# Engineering a nanobody against a plasmid stabilization system protein

The target, a plasmid stabilization system protein from Bacteroidia, had this sequence: MALKIKWTEEAEETFDAVIEYLENKWTEKEARNFAQKTNKVIEQIQKNPYQFKASAVENVRKALVTKHNSLFYNVNEEDSIIELYSFWDNRKDPGKLQY

The starting binder was a 118-residue nanobody: QVQLVETGGGLVQAGGSLRLSCATSGFLRDVFIAGWYRQAPGKERELVASIFGRTLTEYADSVKGRFTISRDNAKNTISLEMNSLKPDDTAVYYCNIILWGGRGDNNWGQGTQVTVSS

In silico complex, binder last:
């Protein structure tokens, strides 16, 4: 039972924003490290979709990618899809979080 | 399994330009790493350029400043623009991708020949 990964537009945009930030404020190496950690988290979600904490929104889960960034996703068992919703900067105002 | 088709190779004079294209059967948003590799006769296949996600690129020292990798999610293509070509760039060029969650599944195209005459 293989779960496909589906990227929403928001997940793509927020991922790219993290990469641009790291590239500009730090280094390309830091940006590559973030991409590699993201890939590892996605692999972990595929192996055990429910291992990460549930969010405040029903059916949405939160996986820590780095100290500063979390990935919000859902598991759609009916369609066998893991849907990636957003990369969130954990240092931002939690009142602005929609998940 | 994603299918890859390389095009754009050919014969060009030194100093000339070519644009390679890699068409994919899947959505590029699902791609973790895409890259162009090349193999000259009697040599090992070497990385030419790679792109992580949309924007994070890496180039072999021998092609920096001359080659540009890009991806177009709307066209499901990965491109390599090659300028200021040298005879040493002569090789078969291959496209490769790794999907998110994967560890290096080898999705290779058939390759396209680039020949740079002096």
């Amino acid at each position: 039972m293989a779960l496909k990964i589906k990227w929403t537009e928001e997940a793509e945009e927020t991922f790219d924003a993290v990469i641009e930030y790291l590239e500009n404020k730090w280094t390309e190496k830091e940006a590559r490290n973030f991409a590699q950690k993201t890939n590892k988290v996605i692999e972990q979600i595929q192996k055990n979709p429910y291992q990460f904490k549930a969010s405040a929104v029903e059916n949405v889960r939160k996986a820590l990618v780095t100290k500063h960034n979390s990935l919000f996703y859902n598991v759609n068992e009916e369609d066998s899809i893991i849907e990636l919703y957003s990369f969130w900067d954990n240092r931002k105002d939690p009142g602005k979080l929609q998940y | 399994q994603v299918q890859l088709v390389e095009t754009g190779g050919g014969l060009v004079q030194a100093g000339g330009s070519l644009r390679l294209s890699c068409a994919t059967s899947g959505f590029l948003r699902d791609v973790f790493i895409a890259g162009w590799y090349r193999q000259a006769p009697g040599k090992e296949r070497e990385l030419v350029a790679s792109i992580f996600g949309r924007t994070l690129t890496e180039y072999a020292d021998s092609v920096k400043g001359r080659f540009t990798i890009s991806r177009d999610n709307a066209k499901n293509t990965i491109s390599l623009e090659m300028n200021s070509l040298k005879p040493d760039d002569t090789a078969v060029y291959y496209c490769n991708i790794i999907l998110w969650g994967g560890r290096g599944d080898n999705n290779w195209g058939q390759g396209t020949q680039v020949t740079v005459s002096s």

The site was largely helical, with binder contacts spread over the complementarity-determining regions (CDRs). CDR1 lay against the target's Trp7, Ala35, Gln36 and Asn39. CDR2 met a more charged surface that included Glu12, Asp16, Glu23 and Arg32, while CDR3 reached Asn39 and a mostly nonpolar patch around Phe15 and Ile42. Numbering runs sequentially along each chain, without an antibody numbering scheme.

All structures and outcomes here were computed, and none was tested in the laboratory. Each mutant was compared with the parent, the best design up to that point, and its changes were kept only if it became the new parent.

## 1. F32N

The binder's Phe32, in CDR1, rested against the target's Ala35, Gln36 and Asn39. Changing it to asparagine was predicted to be severely damaging. No reliable binding pose emerged, perhaps because a small polar amide could not cover the helix surface as the ring had.

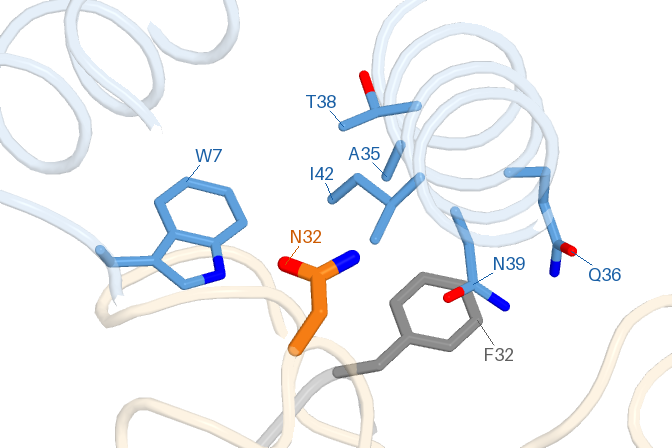
F32N is shown near the target's Ala35, Gln36 and Asn39, with the old side chain gray, the new one orange and target residues blue. Dashes in these pictures mark polar contacts in a single prediction; the text counts only contacts that most of the models share.

## 2. F27L and R29S

In the binder's CDR1, Phe27 had no steady target contact, and Arg29 leaned on the target's Trp7. Changing them to leucine and serine was computed to be favorable, and this mutant became the parent. Leu27 also lacked steady contacts, Ser29 only grazed the target's Trp7 and Glu12, and the binder's Glu58 lost its salt bridge to the target's Arg32. These contacts did not explain the gain, and neither change could be credited alone.

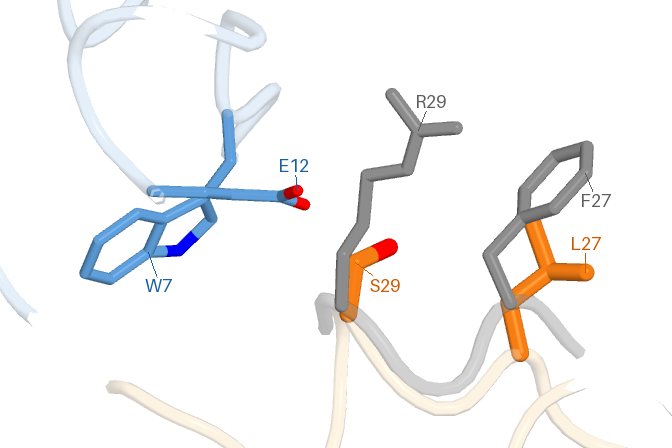
R29S and F27L are shown with the target's Trp7 and Glu12.

## 3. F52Y

Phe52, in the binder's CDR2, lay against the target's Arg32. With tyrosine there, the mutant was expected to be a stronger binder and took over as parent. Tyr52 kept that contact and reached the target's Ala35, while the binder's Arg54 settled against the target's Glu12. The hydroxyl-bearing ring may have improved the fit of the loop as a whole.

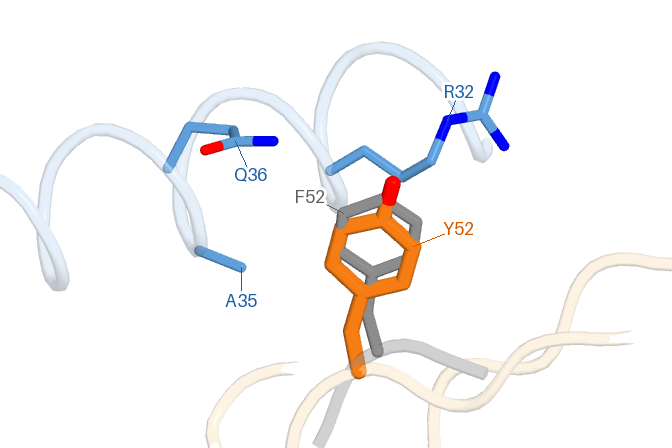
F52Y is shown beside the target's Arg32, Ala35 and Gln36.

## 4. L56W

The binder's Leu56, in CDR2, sat among the target's Ile19, Glu23, Ala31 and Arg32. Tryptophan here was computed to be unfavorable. It kept those neighbors, reached the target's Glu28 and hydrogen-bonded to Glu23. The binder's Glu58, however, traded its close packing with Arg32 for a salt bridge and came near the like-charged Glu28. The bulky ring may have disturbed the local fit more than its added contacts could repay.

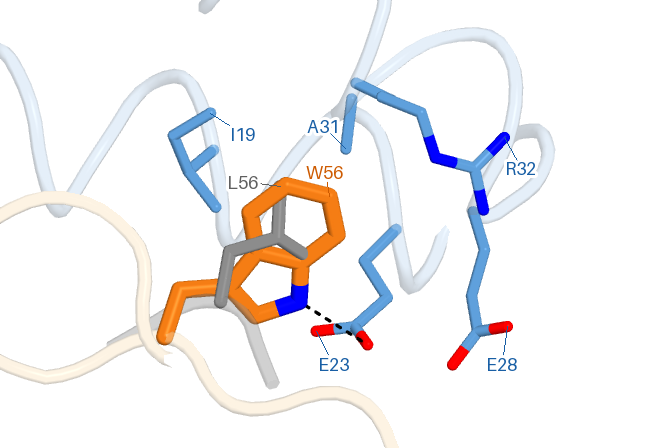
L56W is shown among the target's Ile19, Glu23, Glu28, Ala31 and Arg32.

## 5. W100S

Trp100, in the binder's CDR3, nestled against the target's Trp7, Phe15, Thr38, Asn39 and Ile42. The serine mutant was expected to be a far weaker binder. It could not be placed on the target with confidence, probably because so small a side chain left this largely hydrophobic patch uncovered.

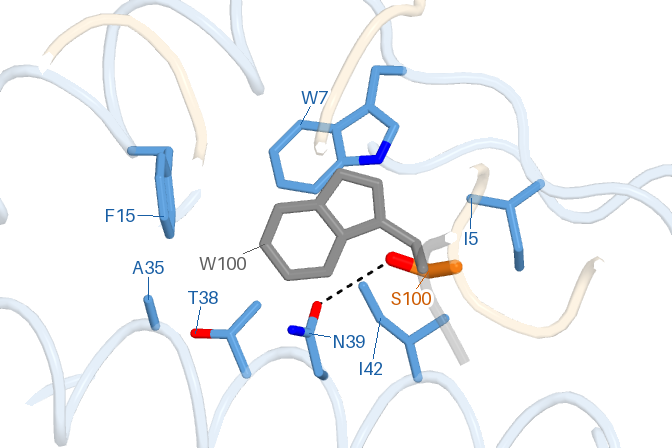
W100S is shown with the target's Trp7, Phe15, Thr38, Asn39 and Ile42.

## 6. R54G and G101F

The binder's Arg54, in CDR2, formed salt bridges with the target's Glu12 and Asp16, and Gly101, in CDR3, made a backbone hydrogen bond to the target's Asn39. Changing them to glycine and phenylalanine, respectively, was predicted to be highly damaging. The pose became uncertain. Lost charge pairing, crowding at position 101 or both could have been responsible.

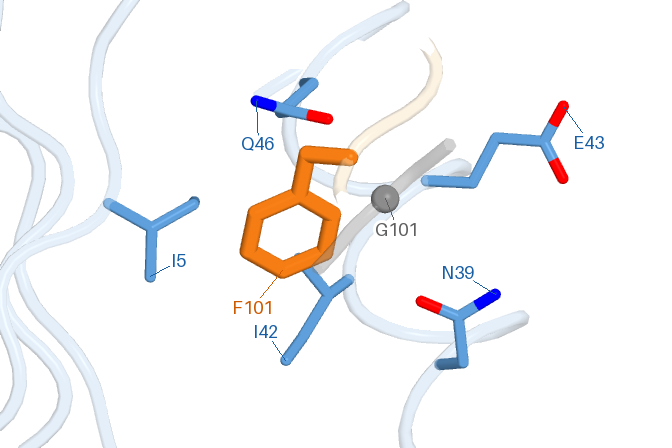
G101F is shown near the target's Asn39, Ile42, Glu43 and Gln46, with the mutant laid onto the earlier design's pose.

## 7. R54I and G102Y

Here the binder's Arg54, partner of the target's Glu12 and Asp16, became isoleucine, and CDR3's Gly102, whose backbone bonded to the target's Asn39, became tyrosine. The pair was computed to be strongly unfavorable, and no dependable pose was found. Isoleucine could not pair with the acids, a plausible cause, although the tyrosine's share remained unknown.

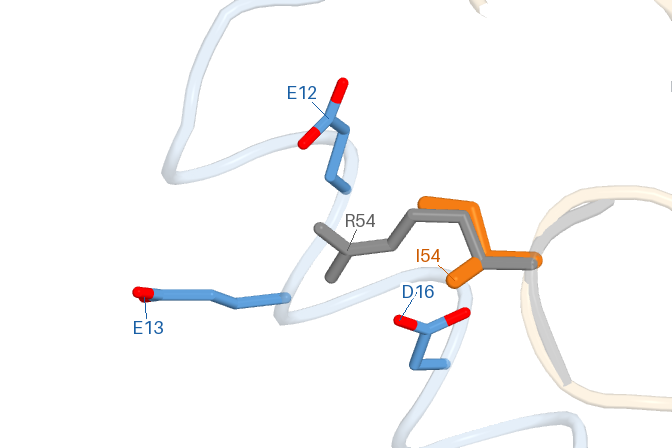
R54I is shown facing the target's Glu12, Glu13 and Asp16.

## 8. T55I

Thr55, in the binder's CDR2, touched the target's Asp16. Isoleucine was predicted to be advantageous, and the mutant became the parent. Ile55 retained that contact and extended to the target's Ile19 and Glu20. It kept threonine's branched shape but offered more nonpolar surface, which probably suited Ile19 and the hydrocarbon portions of the neighboring acids.

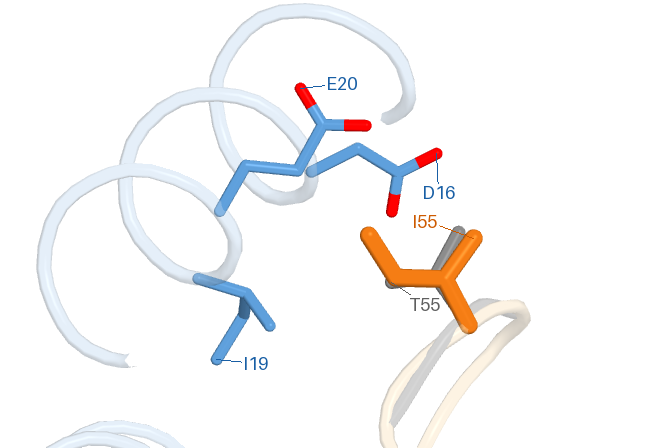
T55I is shown against the target's Asp16, Ile19 and Glu20.

## 9. G101N

The binder's Gly101, hydrogen-bonded through its backbone to the target's Asn39, was changed to asparagine. A much weaker binder was expected as a result. The bond survived, so the contacts did not account for the loss. The loop may have needed a backbone conformation or a close approach that glycine allows most easily.

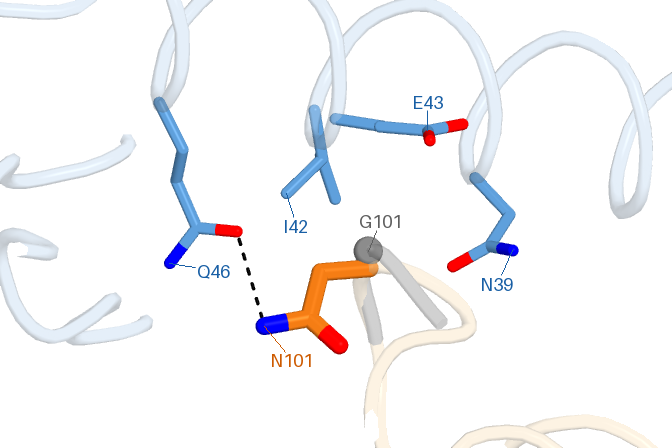
G101N is shown near the target's Asn39, Ile42, Glu43 and Gln46.

## 10. F32L and E58D

The binder's Phe32 covered the target's Ala35, Gln36 and Asn39, while Glu58, in CDR2, lay along the target's Arg32. Leucine and aspartate in their places were predicted to be very damaging. The mutant had no convincing pose. As with F32N, losing the ring may have mattered, but the shorter acid could also have contributed.

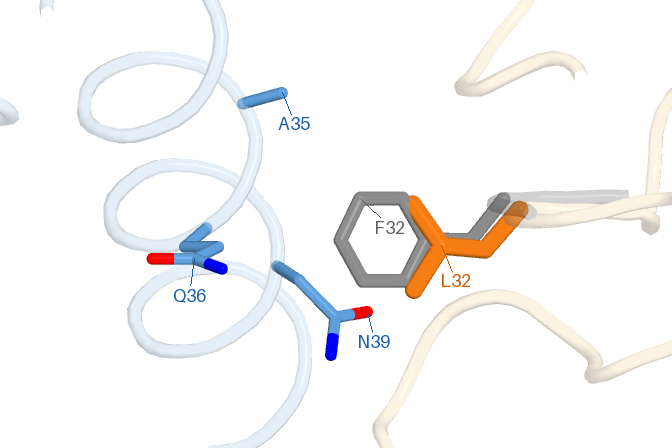
F32L is shown beside the target's Ala35, Gln36 and Asn39.

## 11. Y52R and L56D

In the binder's CDR2, Tyr52 contacted the target's Arg32 and Ala35, and Leu56 lay among Ile19, Glu23, Ala31 and Arg32. Changing them to arginine and aspartate was computed to be deeply unfavorable. Its position on the target could not be established. The mutant would have put a positive charge beside Arg32 and a negative one near Ile19 and Glu23, and either might have been disruptive.

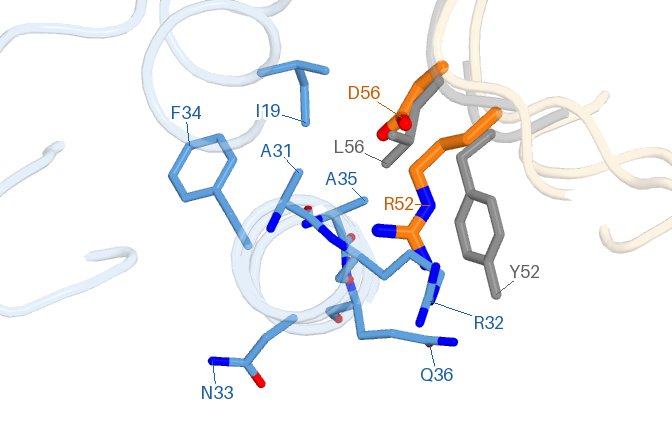
Y52R and L56D are shown near the target's Ile19, Ala31, Arg32 and Ala35, with the mutant laid onto the earlier design's pose.

## 12. D30E and E58K

The binder's Asp30, in CDR1, brushed the target's Ile5, and Glu58 rested on the target's Arg32. Glutamate at 30 and lysine at 58 were predicted to be tolerated, leaving the parent in place. Glu30 lightly touched the target's Lys4 and Ile5, while Lys58 still lay against Arg32 despite their like charges. This suggested that charge at 58 mattered little, unless the changes offset each other.

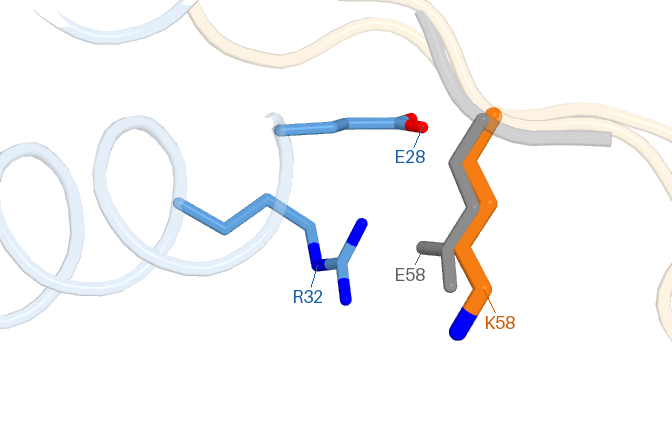
E58K is shown with the target's Glu28 and Arg32.

## 13. R103S

Arg103, in the binder's CDR3, lay against the target's Glu43 and formed a salt bridge with it, but was also near the target's Lys47. Serine was computed to be neutral and was not kept. It made no lasting target contact. Losing the attraction to Glu43 may have been balanced by relief from repulsion with Lys47.

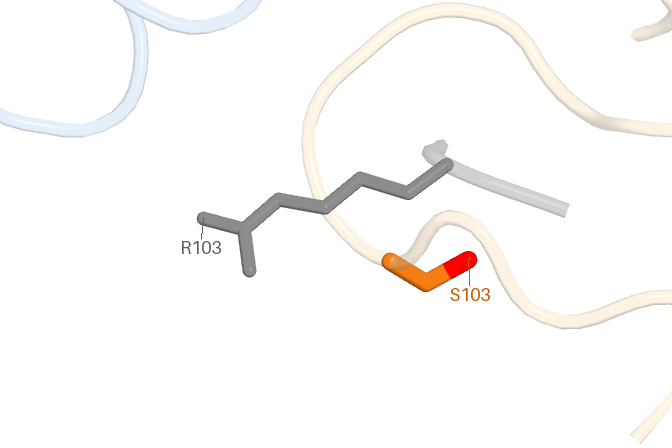
R103S is shown with the old binder laid onto the new pose and no target residue close enough to be drawn.

## 14. G102E

The binder's Gly102 met the target's Asn39 through a backbone hydrogen bond. With glutamate there, the mutant was expected to bind about as well as the parent, which was retained. The bond persisted and no new contacts appeared, suggesting that the side chain pointed away from the target.

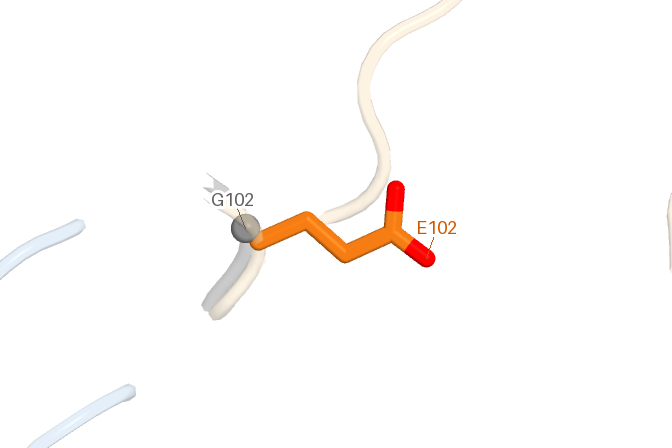
G102E is shown with no target residue close enough to be drawn.

## 15. G102S and R103S

Serine replaced both the binder's Gly102, bonded to the target's Asn39, and Arg103, which lay by the target's Glu43 and Lys47. The combination was predicted to be tolerated but brought no gain. Ser102 preserved the backbone bond and Ser103 lost steady contact, consistent with this part of CDR3 depending more on its backbone than on its side chains.

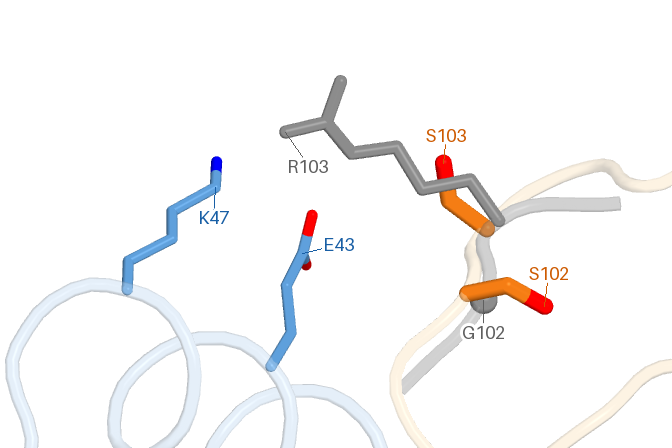
G102S and R103S are shown with the target's Glu43 and Lys47.

## 16. F32Y

The binder's Phe32, lying over the target's Ala35, Gln36 and Asn39, was changed to tyrosine. Predicted binding was essentially unchanged, and the parent stayed. Tyr32 held on to Ala35 and Asn39, though not Gln36. Together with the asparagine and leucine mutants, this suggested that an aromatic ring was the useful feature.

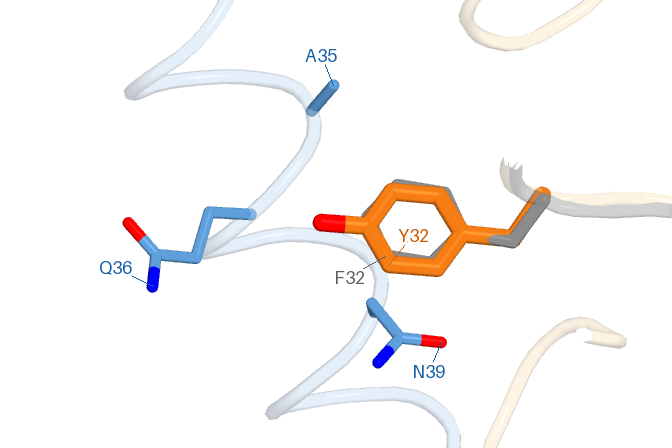
F32Y is shown against the target's Ala35, Gln36 and Asn39.

## 17. G101H

Histidine replaced the binder's Gly101, whose backbone bonded to the target's Asn39. The change was computed to be markedly unfavorable. Yet His101 kept that bond, touched the target's Glu43 and Gln46, and hydrogen-bonded to Gln46. The contacts thus did not explain the result, but every replacement at 101 had accompanied a large loss, pointing to a need for glycine's small size or flexibility.

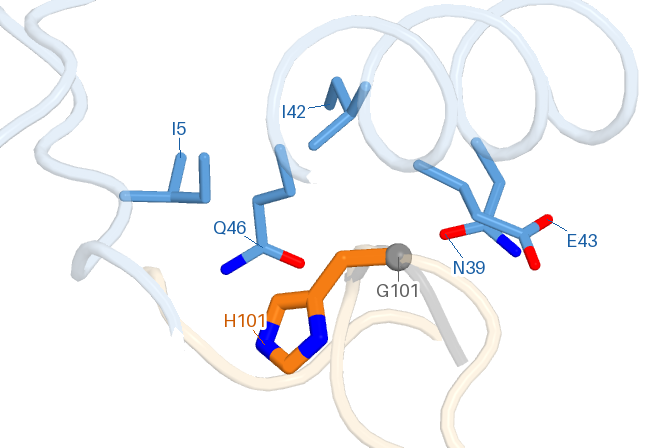
G101H is shown near the target's Asn39, Ile42, Glu43 and Gln46.

## What the predictions favor

The best design was mutant 8, which carried F27L, R29S, F52Y and T55I. It had a confidently modelled interface and was expected to be a far stronger binder than the starting nanobody.

Its sequence was: QVQLVETGGGLVQAGGSLRLSCATSGLLSDVFIAGWYRQAPGKERELVASIYGRILTEYADSVKGRFTISRDNAKNTISLEMNSLKPDDTAVYYCNIILWGGRGDNNWGQGTQVTVSS

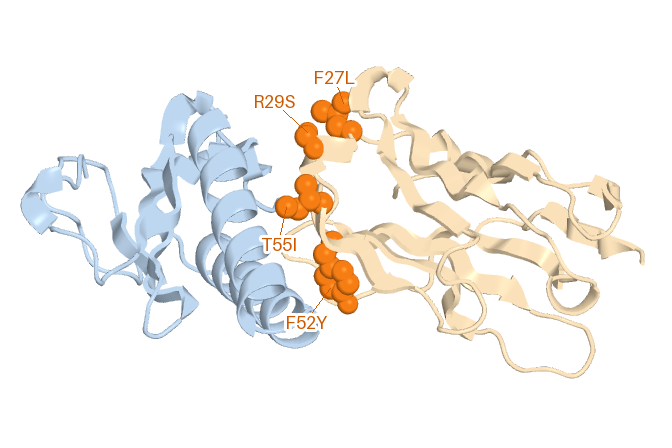
The final complex is shown with the target pale blue, the binder pale orange and side chains that differ from the start as orange spheres.

The predictions favored a binder with tryptophan at 100 against the target's Trp7, Phe15 and Ile42, an aromatic ring at 32 over Ala35 and Asn39, and glycine at 101 with its backbone bonded to Asn39. In CDR2, they favored Tyr52 beside the target's Arg32 and Ala35, and the medium-sized nonpolar Ile55 and Leu56 around Ile19. The binder's Arg54 appeared worth keeping opposite the target's Glu12 and Asp16, although it was never changed alone. Leu27 and Ser29 were supported only as a pair.

Elsewhere the binder had more freedom, accepting glutamate or serine at 102, serine at 103, and Glu30 together with Lys58. The changes to avoid, by these predictions, were small polar residues at 32 or 100, a side chain at 101, tryptophan at 56, and the combination of Arg52 with Asp56.